User: How does this minibinder sit on its target, a C40 family peptidase from Paenibacillus?

Target: MTTRIGKTLLSIGICSTVALSGSILSDASVMKAEAAYSTSVANKVIQTGKKYIGTPYVFGAKTGRTSAFDCSSFTQYIFKKNGIKLPRSSRQQSKVGTKVSKTKLLPGDLIFSDTNRDGVINHVSVYLGNNKIIHTYKKGVGVTISNFKGSAWDKTFVTARRVIR

Starting design: QMSREEMKAFMHQMQEFMEAIFEMMDKNDDDDDDDENARYAQRLLEQGQPYFEEYEEAMEEFMEMEFGDDQ

Modelled complex:
């Protein structure tokens, strides 16, 4: 009786200690990763995006192509080049990562807008800092940098997401 | 010449159609049926280009009407 009870208590104690320590370390690591913002990765994503300034806009542009983009294939490409997978549509991208308030935007944050005001997200852009965004939205302009505050994308803002760690 | 409301309705319909196509593309990662769906989705995108060009024109016109001074 004593030997069996002693083994059970020791096993429970070891599992509880390991699980608690593992949970605490895991939670701390997750909190640090969510609080930690990689300026290096953000700069790489932004530099990748800037290489494509002027690339034509085509609605529904093929995934993985660099000869034409739409708003969400552009973000999908430049993030994938830097180790961050995004889904294909802006609507799906708006559900990824951590929500960010408009007043706490950092370079590399994704900004989502409903530019035709139909109640559904239809546009994504990348915040550059200093009131600038990089995105593509118009045939003939292609990938470009725009002012954010006071723009259509600010006025139709829905949410922002941080996916850079 | 579409009215503002007609442009919004057309753009909404095209966005819903496109979202369905994108969902087919995102589901293609894991099996042979997904590969066929991805090829079909890409063919729909290519065949739909004239309508997508109309979407692009409607969006440009809408944005100019609504936000021309703020761009």
């Amino acid at each position: 009786m004593t030997t069996r009870i002693g083994k059970t208590l020791l096993s429970i104690g070891i599992c509880s200690t390991v699980a608690l320590s593992g949970s605490i370390l895991s939670d701390a690591s997750v909190m640090k990763a969510e609080a930690a913002y990689s300026t290096s990765v953000a700069n790489k994503v932004i530099q990748t995006g800037k290489k494509y300034i002027g690339t034509p806009y085509v609605f529904g542009a093929k995934t993985g192509r660099t000869s034409a983009f739409d708003c969400s294939s552009f973000t999908q490409y430049i993030f994938k080049k830097n180790g961050i997978k995004l889904p294909r549509s802006s609507r799906q991208q708006s559900k990824v990562g951590t929500k960010v308030s408009k007043t706490k935007l950092l370079p590399g944050d994704l900004i989502f807008s409903d530019t035709n005001r139909d109640g559904v997200i239809n546009h994504v852009s990348v915040y550059l800092g200093n009131n600038k965004i990089i995105h593509t939205y118009k045939k003939g302009v292609g990938v470009t940098i725009s002012n954010f505050k006071g723009s259509a994308w600010d006025k139709t803002f829905v949410t922002a997401r941080r996916v850079i760690r | 010449q579409m009215s503002r409301e007609e442009m919004k309705a057309f753009m909404h319909q095209m966005q819903e159609f496109m979202e369905a196509i994108f969902e087919m593309m995102d589901k293609n990662d894991d099996d042979d049926d997904d590969d066929e769906n991805a090829r079909y989705a890409q063919r729909l995108l290519e065949q739909g280009q004239p309508y997508f060009e109309e979407y692009e024109e409607a969006m440009e016109e809408f944005m100019e009407m609504e936000f021309g001074d703020d761009q």

Expert: It lays two helices across a surface made mostly of loops. Helix 1 runs from target Asp118 past Arg91 and Arg88 to Lys85. Helix 2 helps it surround target Phe59, then places binder Phe67 against target Arg117, Ala152, Lys155 and Thr156. All structures and effects on binding here are computed, not measured.

User: What does E16P/E56K do to the binder?

Expert: Predicted affinity falls sharply. In helix 1, Glu16 normally pairs with target Arg91, while Glu56 in helix 2 hydrogen-bonds to the backbone of target Phe59. The variant has no reliable pose. Proline may disrupt the helix, but its effect cannot be separated from the charge reversal.

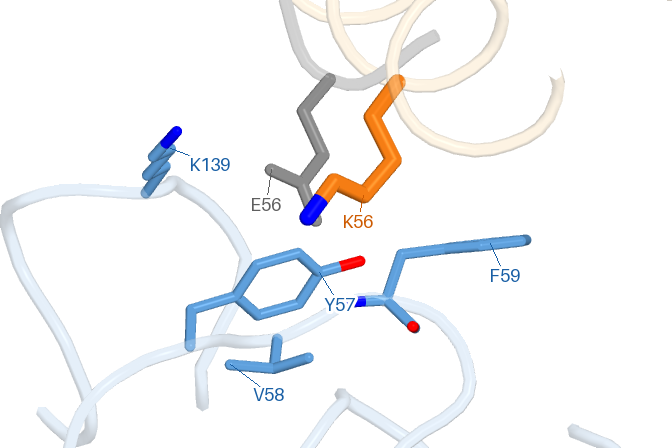
E56K is shown with the old side chain gray, the new one orange, and target Tyr57, Phe59 and Lys139 blue. Each close-up shows one of several predicted models, with close polar atoms joined by dashes; the discussion ignores those that don't recur across predictions.

User: And F52Y/F62R/E66M, in helix 2?

Expert: This scores far below the starting design. The original phenylalanines rest on target Phe59 and Asn116, and the glutamate forms a salt bridge with target Arg117. Methionine cannot keep that charge pair, though without a trustworthy pose the cause stays open.

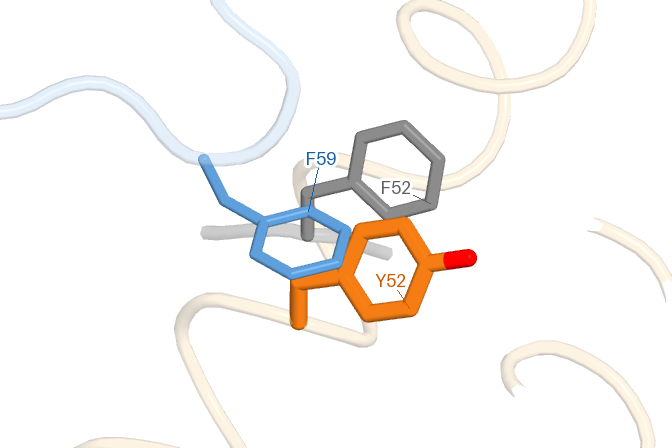
F52Y appears beside target Phe59.

User: How does Q42Y/E56L/F62L fare?

Expert: It is a much poorer predicted binder. Tyr42 still meets target Lys62, but Leu62 only grazes target Asn116. Leu56 keeps the packing against target Tyr57 and Phe59 while losing the backbone hydrogen bond, suggesting that hydrophobic contact alone may not suffice there.

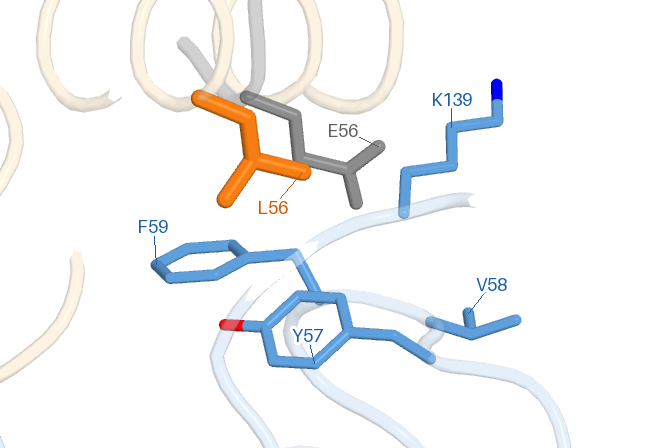
E56L is drawn with target Tyr57, Phe59 and Lys139.

User: What about M18F/Y55W?

Expert: The pair is predicted to destabilize the complex severely. Binder Met18 and Tyr55 approach target Phe59 from different helices. Enlarging both may crowd that ring, although no dependable structure emerges to show it.

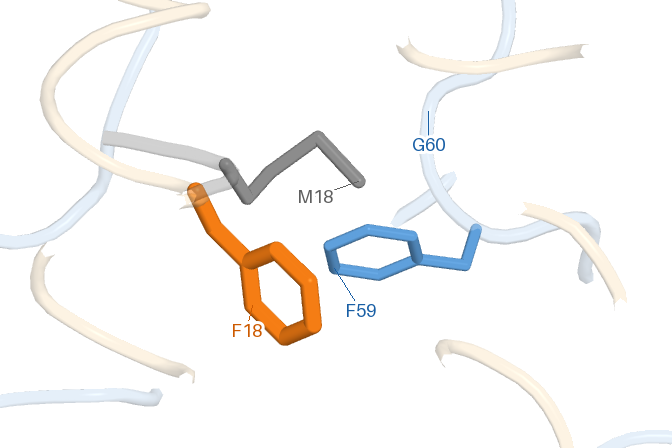
M18F is shown near target Phe59 and Gly60.

User: What happens with F22Q/D29E, in helix 1?

Expert: Predicted affinity rises, and this becomes the best design so far. Like the phenylalanine, Gln22 lies against target Arg88 and Ser89, but its amide adds a hydrogen bond to target Asp70, which plausibly suits this polar patch. Position 29 trades a salt bridge with target Lys85 for a hydrogen bond to target Thr63. Either replacement could drive the gain, and both carry forward.

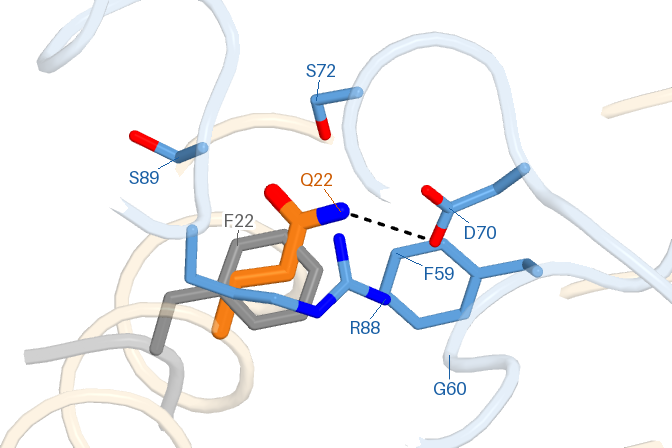
F22Q appears among target Phe59, Asp70, Arg88 and Ser89.

User: From there, what does F52Y/F67M do?

Expert: It scores far below the best design so far. It alters the helix 2 rings that meet target Phe59 and the patch around target Ala152, and the new contacts cannot be placed reliably. Tyr52 again accompanies a large loss, so its hydroxyl may fit poorly, though neither step isolates it.

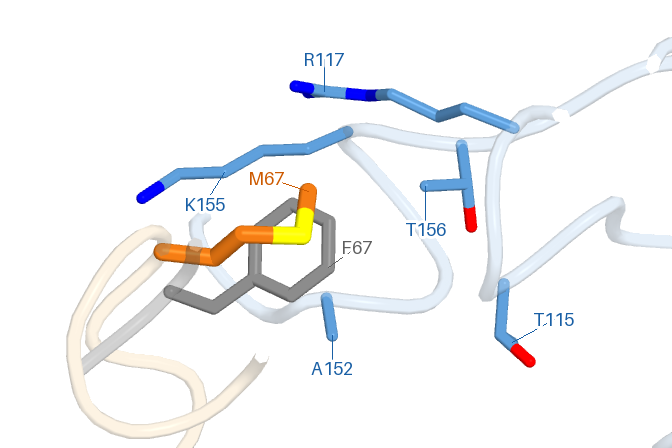
F67M is overlaid on the earlier pose, with target Arg117, Ala152, Lys155 and Thr156.

User: And D26E/F67L?

Expert: Predicted affinity falls. Glu26 preserves the aspartate's hydrogen bond to the backbone of target Arg88. Leu67 still reaches target Ala152 and Thr156 but leaves target Arg117, which also loses its salt bridge to binder Glu66. The aromatic ring may help position that arginine.

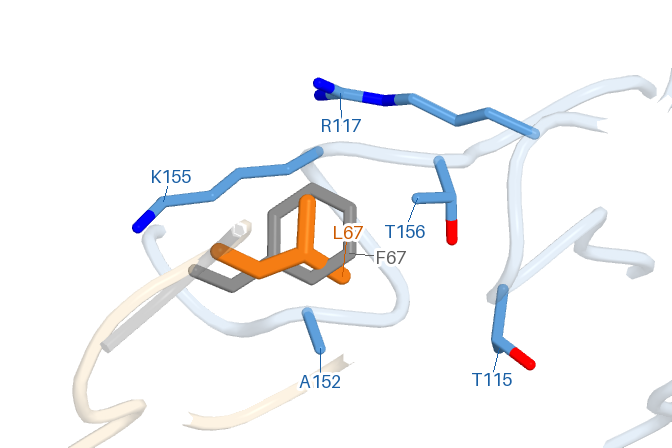
F67L is shown with the old binder overlaid on the new pose, near target Arg117, Ala152 and Thr156.

User: What comes of E19R/M59Q?

Expert: Predicted affinity holds about level, so neither replacement is kept. Arg19 gives up a hydrogen bond to target Ser89 and brings positive charge close to target Arg91. In helix 2, Gln59 exchanges methionine's packing for hydrogen bonds to target Thr115 and Asn116. These effects may offset each other.

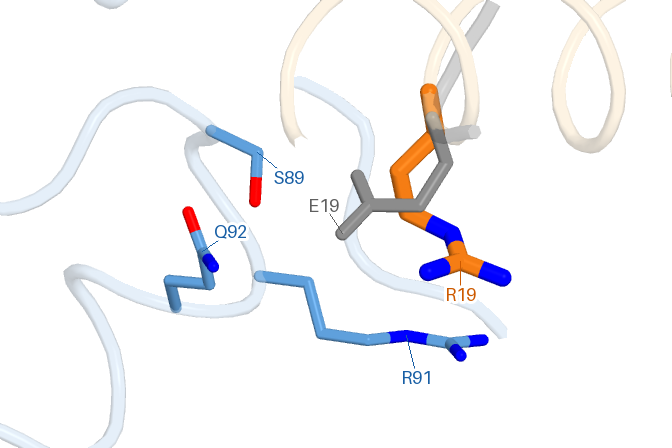
E19R is drawn with target Ser89, Arg91 and Gln92.

User: How about Q15N/E16Y/E23Q, along helix 1?

Expert: It scores about the same as the best design so far, which stays in place. Asn15 retains hydrogen bonds to target Asn116 and Asp118 but not Asn122. Tyr16 swaps the salt bridge with target Arg91 for contact with target Val120, and Gln23 settles against target Gln92. New packing may compensate for the lost polar bonds.

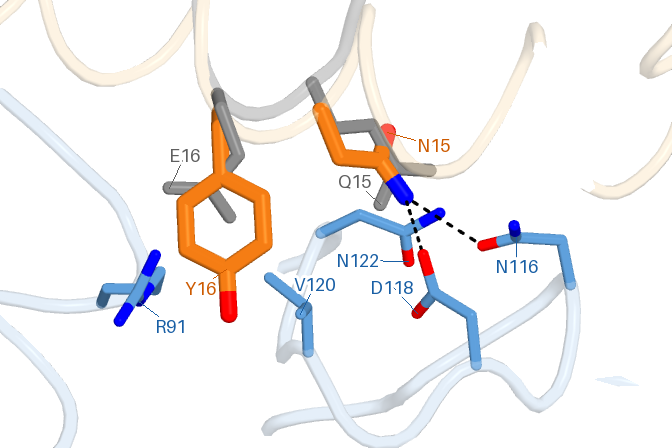
Q15N/E16Y appears with target Arg91, Asn116, Asp118, Val120 and Asn122.

User: What does H12K/M18W do?

Expert: Predicted affinity falls steeply. Binder His12 ordinarily hydrogen-bonds to target Asp118, and Met18 touches target Phe59. The variant's placement is uncertain, but tryptophan may be too bulky for a space that flexible methionine fits.

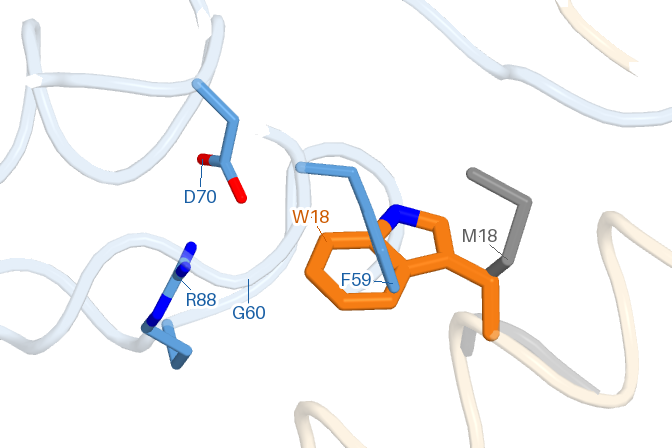
M18W is overlaid on the earlier pose, beside target Phe59, Gly60, Asp70 and Arg88.

User: And Q15H/E29Q/F62Y?

Expert: This is a poorer predicted binder. His15 keeps a hydrogen bond to target Asp118 and gains one to the backbone of target Ile121, but drops those to target Asn116 and Asn122. Gln29 loses the bond to target Thr63, while Tyr62 meets target Asn116 as phenylalanine does. The lost polar contacts may outweigh the new one.

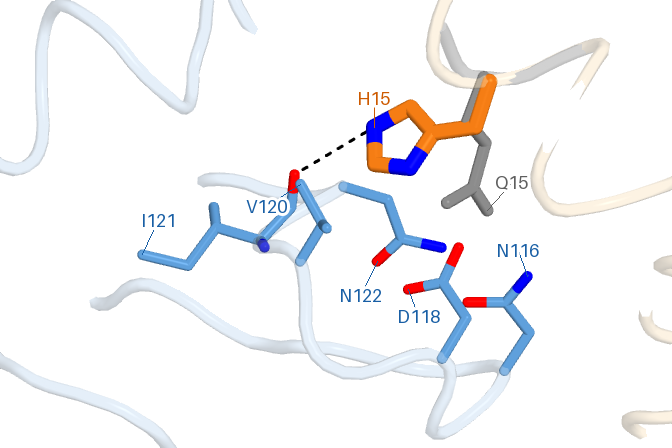
Q15H is shown among target Asn116, Asp118, Ile121 and Asn122.

User: What about M59K/F67N, in helix 2?

Expert: It is predicted to destabilize the complex greatly. Lys59 merely brushes target Asn116, where methionine makes steady contact. Asn67 hydrogen-bonds to target Arg117 but abandons target Lys155 and Thr156. A small amide probably cannot cover this patch as a ring does.

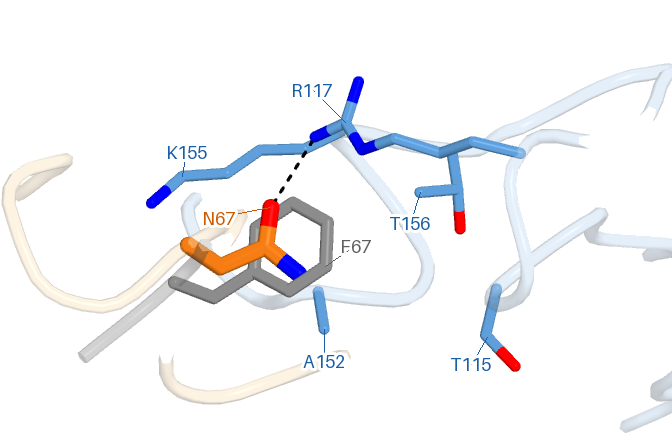
F67N is drawn with target Arg117, Ala152, Lys155 and Thr156.

User: How does M25Q/D26Q/F52I fare?

Expert: It is predicted to stabilize the complex and becomes the best design so far. Where methionine only packs, Gln25 hydrogen-bonds to target Arg88 and the backbone of target Gly60 and Ala61. Gln26 keeps the bond to the backbone of target Arg88, and Ile52 stays on target Phe59, now joined by binder Phe17. Binder Gln15 loses hydrogen bonds. An amide both donates and accepts, so Gln25 plausibly suits the loop, but the three replacements carry forward with their shares unresolved.

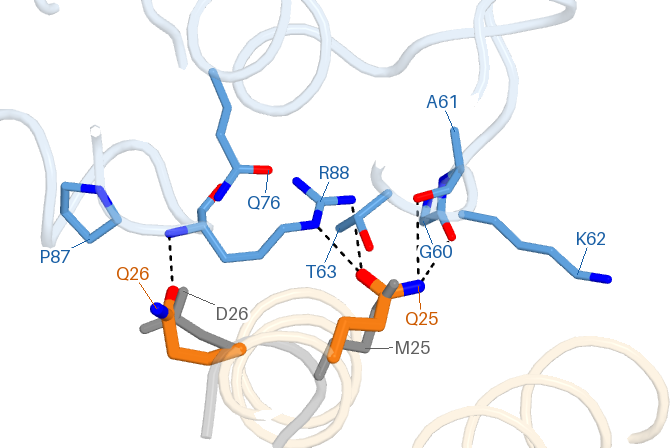
M25Q/D26Q appears beside target Gly60, Ala61 and Arg88.

User: On that design, what does E19Q/Q22K do?

Expert: Predicted affinity falls a long way. Neutralizing Glu19 removes the charge that pairs with target Arg91, and lysine replaces the amide bonded to target Asp70. Nearby target Arg88 might repel the lysine, but there is no convincing pose to check.

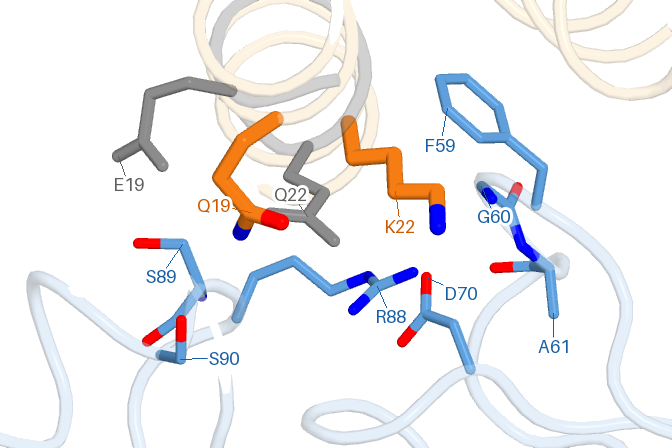
E19Q/Q22K is overlaid on the earlier pose, with target Asp70, Arg88 and Ser89.

User: And Q22Y/Q26D/Q42R?

Expert: This step scores below the best design so far. Tyr22 retains the hydrogen bond to target Asp70, but Asp26 lacks the one to the backbone of target Arg88. Aspartate makes that bond in the starting design, so length alone is no explanation. Arg42 leaves target Lys62, perhaps through charge repulsion.

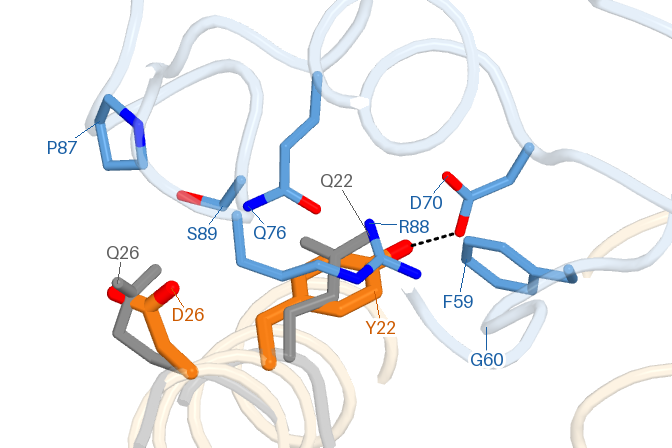
Q22Y/Q26D is shown with target Asp70, Arg88 and Ser89.

User: What happens with Q15N/I21V/Q25R?

Expert: The result is a poorer predicted binder. Arg25 leans on target Lys62 in place of glutamine's hydrogen bonds to target Gly60, Ala61 and Arg88, a likely cost. The shorter Asn15 scarcely reaches target Asn122, and Val21 loses an already faint contact with target Gly60.

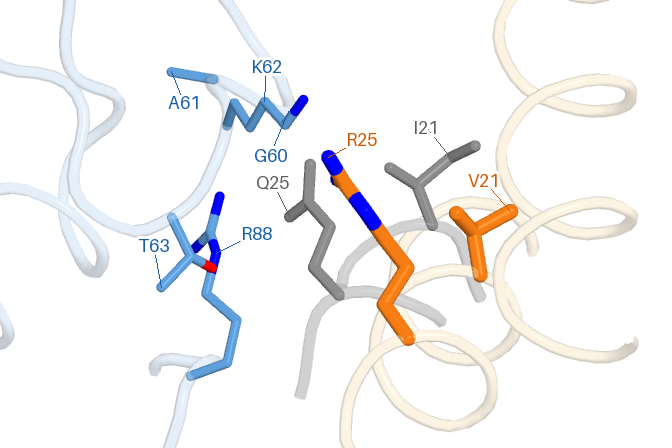
I21V/Q25R is drawn near target Gly60, Ala61, Lys62 and Arg88.

User: How about M18Y/Q25Y/M59Y?

Expert: Predicted affinity falls. Tyr18 stays on target Phe59 and gains a hydrogen bond to target Asp70, while Tyr59 turns a marginal contact into a bond with target Thr115. Tyr25 keeps the bond to target Gly60 but loses those to target Ala61 and Arg88, which may outweigh the gains.

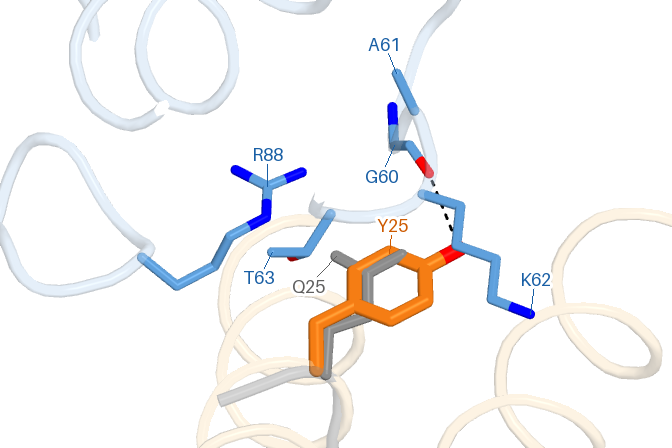
Q25Y appears with target Gly60, Ala61, Lys62 and Arg88.

User: Which design is best overall?

Expert: The one carrying F22Q/M25Q/D26Q/D29E/F52I, which scores far above the start and has a confidently modelled interface.

Final design: QMSREEMKAFMHQMQEFMEAIQEMQQKNEDDDDDDENARYAQRLLEQGQPYIEEYEEAMEEFMEMEFGDDQ

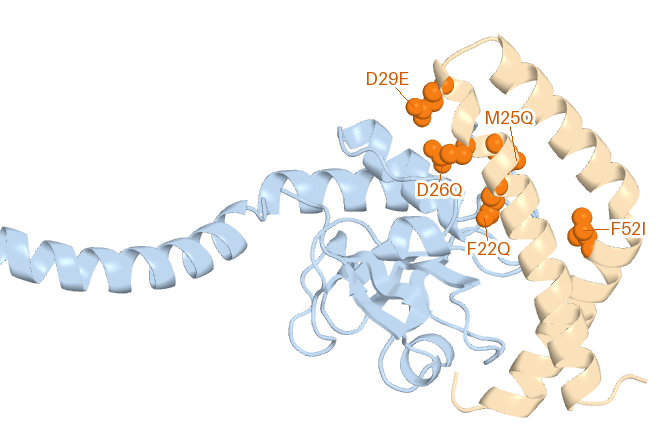
The whole final complex shows the target pale blue, the binder pale orange, and side chains that differ from the start as orange spheres.

User: What does this target want from a binder?

Expert: The predictions favor glutamines at binder positions 22, 25 and 26, hydrogen-bonding to target Asp70, Arg88 and the Gly60–Ala61 backbone. They also favor hydrophobic cover for target Phe59, supplied by binder Phe17, Met18, Leu45, Ile52 and Tyr55, and a phenylalanine at 67 for the patch around target Ala152. In the final model, binder His12 bonds to target Asp118, and glutamates meet the target's basic residues: positions 16 and 19 pair with Arg91, 29 with Lys85, 60 with Lys138, and 66 with Arg117.

Because the replacements come in groups, the warnings are tentative. The predictions disfavor aromatic rings at binder position 18, tyrosine at 52, arginine or tyrosine at 25, lysine or leucine at 56, proline within helix 1, and giving up phenylalanine at 62 or 67.